# Fitting a nanobody to a NIL domain

A histidine on a helix, with a proline and an arginine in the loop just before it, marks this site on a bacterial NIL domain-containing protein. The site continues across neighbouring strands, and the binder is a nanobody.

Target sequence: MSATIRKLTMSFPQKLIREPILHNISMKFGVVFNISRANVNDEMGYLELSLEGTDEALDQAIKYLSERGVTITES

Starting nanobody: EVQLVESGGGLVQPGGSLRLSCTASGMSDGFYYMGWYRQAPGNQRELAATISSEDDTEYADSVKGRFTISRDKNTVYLQMNSLKPEDTAVYYCHLLLLPSSGDLTQYWGQGTQVTVSS

Folding the sequences together gives this model.
């Protein structure tokens, strides 16, 4: 098992909060997300989370999120 | 304080069925996802099925057509049919609370063992 953990900060339009984007990365790429801090207001959402998975799966998950309009910063 | 109470696991032969349930108590109002992750020995925890407070469902490809997730108020059920040895895992109830404003939170159940063996 060659899983790694990447810590990310994500910001996104509030409308994406109800889309299952986090569940989709788990389902499509086999990554596990763990939220450490998160806040939503009327305009946007903010998440601090970790993703655990293989490097290849994490690369795919990050690309997927970016393509859906999520702004990602690695910690 | 939110609490998740799981039940329904056990030992079953291949081809059998089990029904898991998870009740969330102490939840605030708002949009949520509830569902089931599973973890087999030596593997990473994986999402099996999830359902939203508006009844939108998603399933892992490995369980599509065999598992059905449903909910009644704050209780979700996972009907598992045509069980295979590969379904053997600890199944964890998962809750993701998504308020329109404020903090997002997630919660995990303590897990229930499902064993599919002849």
């Amino acid at each position: 098992m060659s899983a790694t953990i990447r810590k990310l900060t994500m910001s996104f339009p509030q409308k994406l909060i109800r889309e299952p984007i986090l569940h989709n990365i788990s389902m499509k790429f086999g990554v596990v997300f763990n939220i450490s801090r998160a806040n939503v207001n009327d305009e946007m959402g903010y998440l601090e989370l970790s993703l655990e998975g293989t490097d290849e799966a994490l690369d795919q998950a990050i690309k997927y999120l970016s393509e859906r309009g999520v702004t990602i910063t690695e910690s | 304080e939110v609490q998740l109470v799981e039940s329904g696991g056990g030992l079953v032969q291949p081809g059998g069925s089990l029904r898991l349930s998870c009740t969330a108590s102490g939840m605030s109002d708002g949009f949520y996802y509830m569902g089931w992750y599973r973890q087999a020995p030596g593997n990473q925890r994986e999402l099996a099925a999830t359902i939203s407070s508006e009844d939108d469902t998603e399933y892992a490809d490995s369980v599509k057509g065999r598992f059905t997730i449903s909910r009644d108020k704050n209780t979700v059920y996972l009907q598992m049919n045509s069980l295979k040895p590969e379904d053997t895992a600890v199944y964890y109830c998962h809750l993701l609370l998504l308020p329109s404003s404020g903090d997002l939170t997630q919660y995990w159940g303590q897990g229930t063992q499902v064993t599919v063996s002849s």

Numbering runs sequentially along each chain, without an antibody scheme. All structures and outcomes here are model predictions, untested by experiment.

1. What happens with serine 28 to threonine in CDR1, glutamate 58 to methionine in CDR2 and glycine 102 to leucine in CDR3? The starting design has no reliable pose, so their original contacts are unknown. The variant ranks better and becomes the current lead. Met58 lies against target Pro20, His23, Asn24 and Met27, Leu102 meets target Val40, and Thr28 finds no lasting partner. Added hydrophobic contact may help, though no single substitution can be credited.

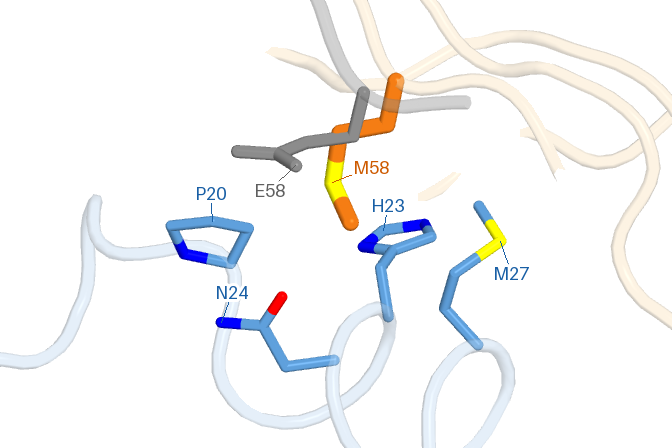
Glutamate 58 to methionine beside Pro20, His23, Asn24 and Met27, with the old side chain gray, the new one orange and target residues blue. Here and below, any dashes link polar atoms that lie close in one sampled model; the text goes by what most predictions agree on, which may be fewer bonds.

2. How do glutamate 54 to methionine, tyrosine 59 to lysine and glutamine 106 to isoleucine fare together? Glu54 forms a salt bridge with target Arg18, Tyr59 grazes target Met27, and Gln106 hydrogen-bonds to target Asn34 and the Phe33 backbone. The variant ranks far worse. No dependable pose remains, perhaps because two polar anchors go at once.

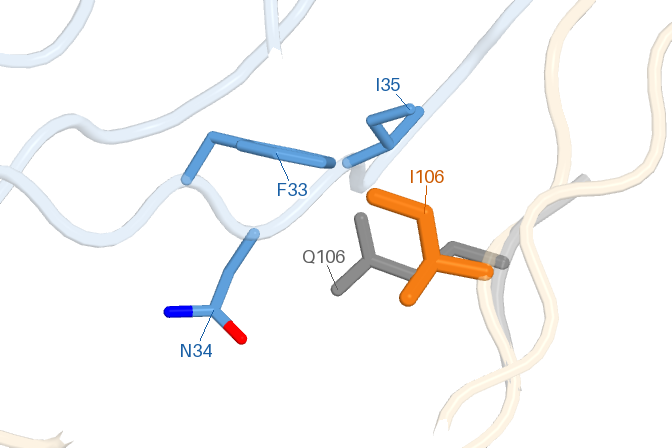
Glutamine 106 to isoleucine, overlaid on the earlier pose, near target Phe33, Asn34 and Ile35.

3. What about methionine 58 to leucine, leucine 102 to glycine and leucine 104 to isoleucine? Met58 covers the target's helix, while Leu102 and Leu104 touch target Val40 and Leu47 respectively. The set is predicted to be tolerated, without gain, so the lead stays. Gly102 and Ile104 make backbone hydrogen bonds along target Ala38 to Val40, but Leu58 keeps only Pro20 and Gln106 loses its bond to Phe33. Gains and losses may cancel.

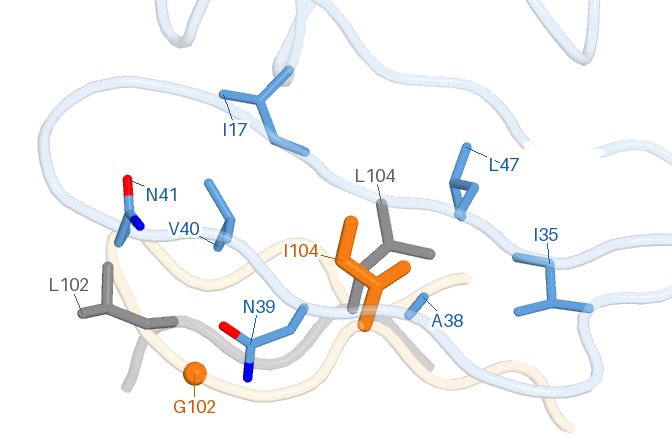
Leucine 104 to isoleucine and leucine 102 to glycine near target Ile17, Ala38, Asn39 and Val40.

4. Can glutamine 106 go to arginine? The lead's Gln106 rests against target Phe33, bonding to its backbone and to Asn34. Predicted affinity is far lower, and the pose becomes uncertain. Arginine is longer and charged and cannot accept hydrogen bonds as an amide does, which may explain the poor fit.

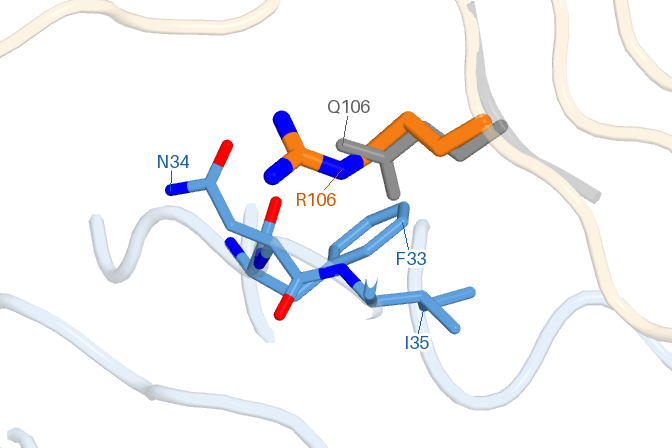
Glutamine 106 to arginine, overlaid on the earlier pose, near target Phe33, Asn34 and Ile35.

5. And glutamine 106 to isoleucine alone? This replaces the same link to target Phe33 and Asn34. It is predicted to be severely damaging, again leaving no reliable pose. Isoleucine's side chain cannot hydrogen-bond, and this substitution could by itself account for trial 2.

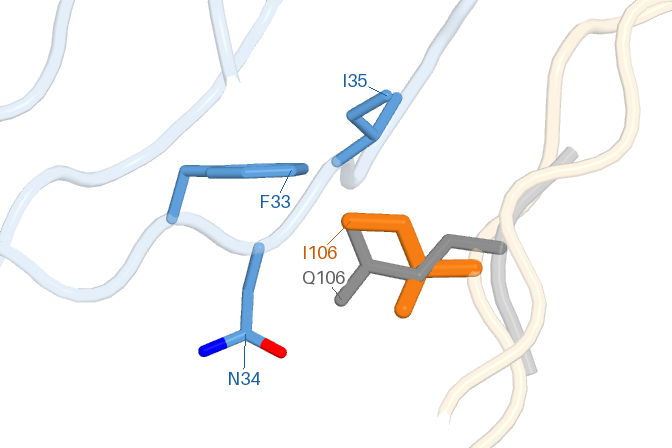
Glutamine 106 to isoleucine beside target Phe33, Asn34 and Ile35.

6. What follows from tyrosine 33 to phenylalanine, leucine 96 to tryptophan and leucine 102 to proline? Tyr33 bonds to the target's Arg18 backbone and touches Pro20 and His23; Leu96 also meets His23, and Leu102 meets Val40. The combination ranks worse. Trp96 reaches more of the target and Pro102 shifts to target Arg37, but the binder's Phe33 lacks the hydrogen bond. That missing hydroxyl is one possible cause.

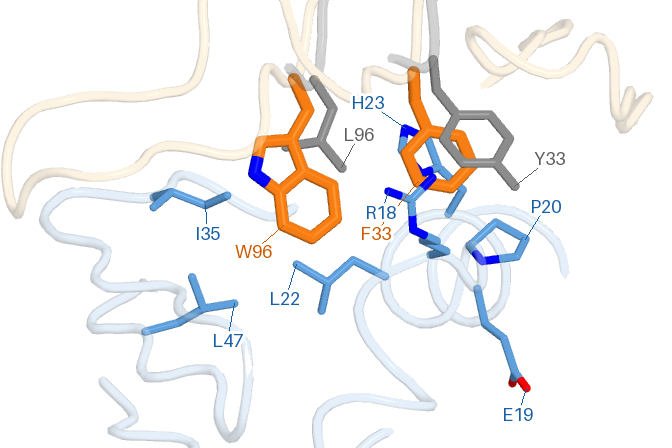
Tyrosine 33 to phenylalanine and leucine 96 to tryptophan near target Arg18, Pro20, Leu22 and His23.

7. How does leucine 104 to phenylalanine compare? Leu104 leans on target Leu47. The ranking is essentially unchanged, and the lead stands. The ring meets target Ala38 instead, suggesting room for different large hydrophobic side chains.

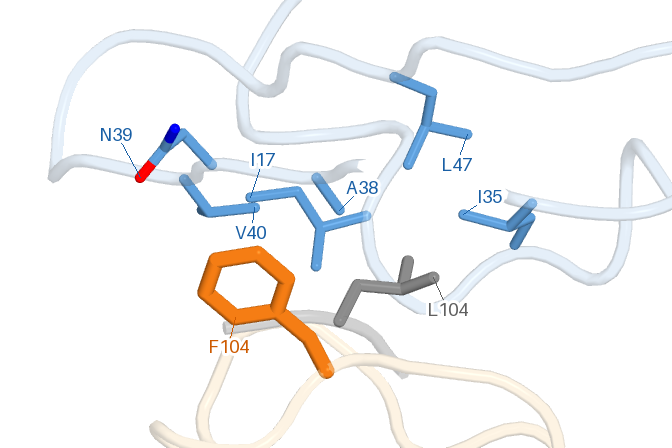
Leucine 104 to phenylalanine near target Ile35, Ala38 and Leu47.

8. What of phenylalanine 31 to leucine, tyrosine 33 to alanine and leucine 98 to aspartate? The original residues cover the target's stretch from Ile17 to His23, with Phe31 on Arg18 and Leu98 on Ile17. The variant is predicted to bind far more weakly and has no trustworthy pose. Losing two rings and putting a charge beside Ile17 could all contribute.

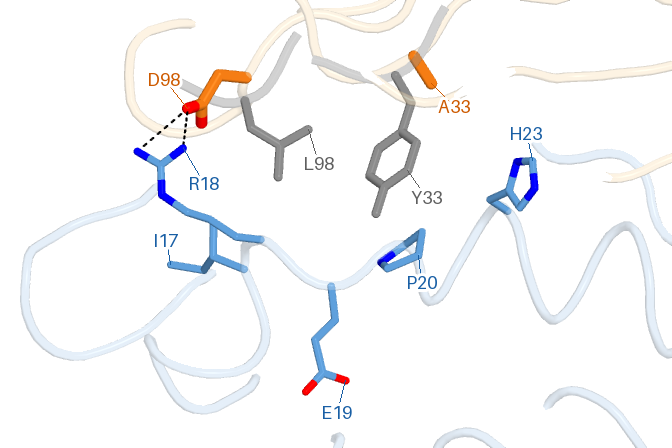
Tyrosine 33 to alanine and leucine 98 to aspartate near target Ile17, Arg18, Pro20 and His23.

9. What does leucine 98 to glutamate do alone? Leu98 sits against target Ile17. The substitution is expected to hurt. Glu98 holds no stable contact, and the binder's Phe31 and Glu54 both lose target Arg18. An acid probably suits this hydrophobic spot poorly and unsettles its neighbours.

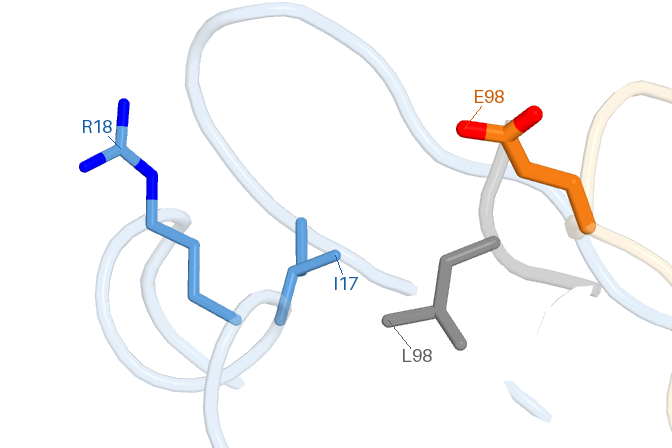
Leucine 98 to glutamate near target Ile17 and Arg18.

10. And the opposite charge, leucine 98 to arginine? The contact with target Ile17 is again at stake. This variant ranks about level with the lead and is not kept. Arg98 still touches Ile17, plausibly through the long hydrocarbon stem beneath its charge.

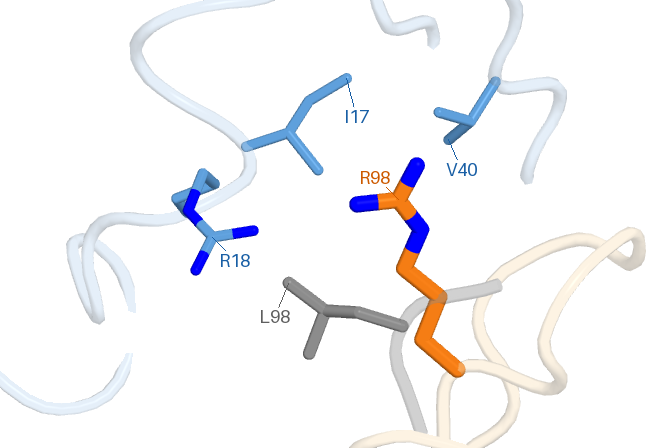
Arginine replacing leucine 98 near target Ile17, Arg18 and Val40.

11. Does leucine 98 to isoleucine make a difference? This moves the branch point of the side chain facing target Ile17. It is predicted to be advantageous and joins the current lead. The partner remains Ile17, so the contacts do not explain the gain; a closer fit is possible.

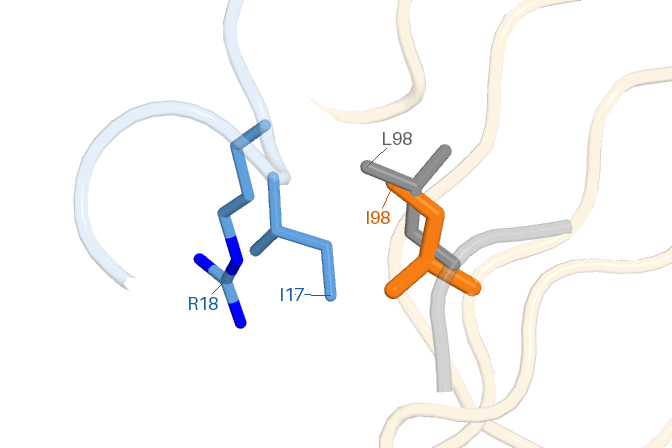
Isoleucine replacing leucine 98 beside target Ile17 and Arg18.

12. What about its neighbour, leucine 97 to tyrosine? Leu97 has no lasting contact with the target. The variant ranks better and takes over as the current lead. Tyr97 has none either, so any benefit may be indirect, perhaps through the shape of CDR3.

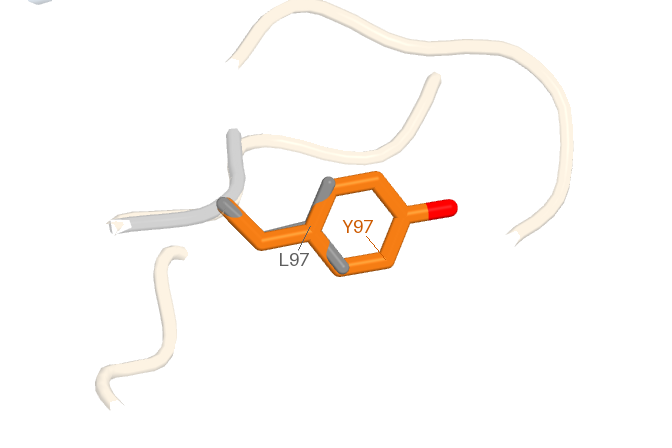
Leucine 97 to tyrosine, with no target residue close enough to draw.

13. How does leucine 104 to alanine fare? In this lead, Leu104 nestles against target Ile17 and Ile35. Predicted affinity is much lower. Ala104 only brushes target Ala38. Since phenylalanine was tolerated, this position probably needs hydrophobic bulk.

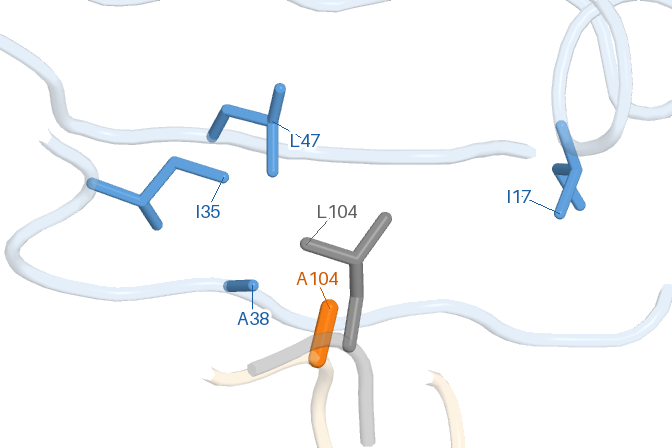
Leucine 104 to alanine near target Ile17, Ile35, Ala38 and Leu47.

14. What comes of tyrosine 59 to phenylalanine, leucine 102 to glycine and aspartate 103 to serine? Leu102 touches target Val40, while Tyr59 and Asp103 just skim target Met27 and Ala38. The variant is predicted to bind more tightly and becomes the current lead. Phe59 and Ser103 stay peripheral, but the Gly102 backbone bonds to target Asn39 and Val40, and the Leu104 backbone to Ala38. This strand-like pairing may help, although similar bonds brought no net gain in trial 3.

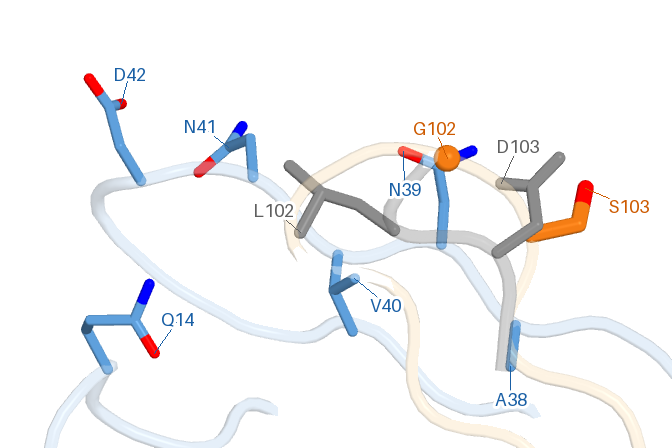
Leucine 102 to glycine and aspartate 103 to serine along target Ala38, Asn39 and Val40.

15. How about phenylalanine 31 to aspartate, methionine 58 to tyrosine and glycine 102 to serine? Phe31 lies on target Arg18, Met58 spans the helix, and Gly102 pairs with the strand. Together they are expected to hurt badly. Asp31 gains a salt bridge to Arg18, but Tyr58 loses target His23 and Asn24, and the backbone bonds from binder positions 102 and 104 vanish. Those losses seem to outweigh the new charge pair.

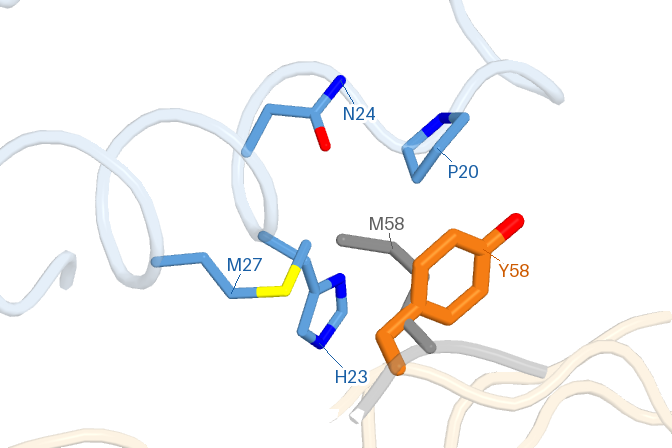
Methionine 58 to tyrosine beside target Pro20, His23, Asn24 and Met27.

16. Can tyrosine 33 go to arginine? Tyr33 bonds to the target's Arg18 backbone while resting on Pro20 and His23. The variant ranks far worse. Arg33 keeps Pro20 and His23 but loses the bond, and Gly102 lets go of target Asn39. A ring with a hydroxyl appears hard to replace here.

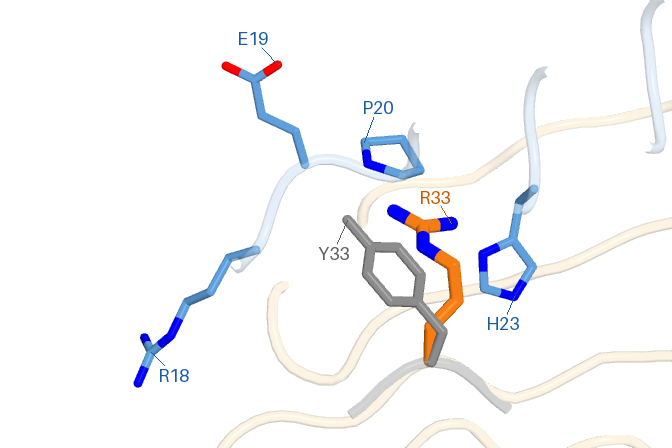
Tyrosine 33 to arginine near target Arg18, Glu19, Pro20 and His23.

17. What happens with phenylalanine 31 to valine, threonine 50 to phenylalanine and leucine 104 to phenylalanine? Phe31 touches target Arg18, Thr50 touches His23, and Leu104 meets Ala38 and Val40. Predicted affinity hardly moves, so the lead stays. Val31 keeps Arg18 and both new rings widen their contacts, but Met58 loses target Pro20 and His23. Phe50 may simply take over that surface.

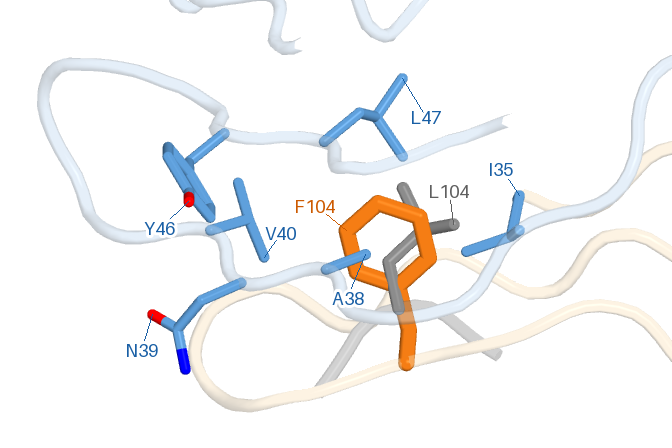
Leucine 104 to phenylalanine near target Ala38, Asn39, Val40 and Leu47.

The best design overall comes from trial 14. It ranks far better than the start and has a confidently modelled interface. It carries Thr28, Met58, Phe59, Tyr97, Ile98 and Ser103, with position 102 back at glycine.

Final nanobody: EVQLVESGGGLVQPGGSLRLSCTASGMTDGFYYMGWYRQAPGNQRELAATISSEDDTMFADSVKGRFTISRDKNTVYLQMNSLKPEDTAVYYCHLLYIPSSGSLTQYWGQGTQVTVSS

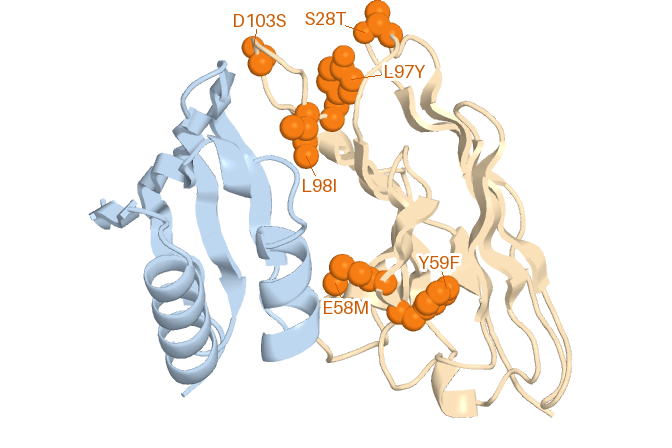
The final complex, with the target pale blue, the binder pale orange and side chains that differ from the start as orange spheres.

For this target, the predictions most clearly favor tyrosine at binder position 33, against the target's Arg18 backbone, Pro20 and His23; glutamine at 106, bonding to the strand around target Phe33; and a large hydrophobic residue at 104. At 98, near target Ile17 and Arg18, isoleucine ranks best of those tried. Support is less direct for Met58 across the helix, Glu54 paired with Arg18, and Gly102 along the target's Asn39 and Val40. The predictions argue against an acid at 98, alanine at 104, arginine at 33, and arginine or isoleucine at 106.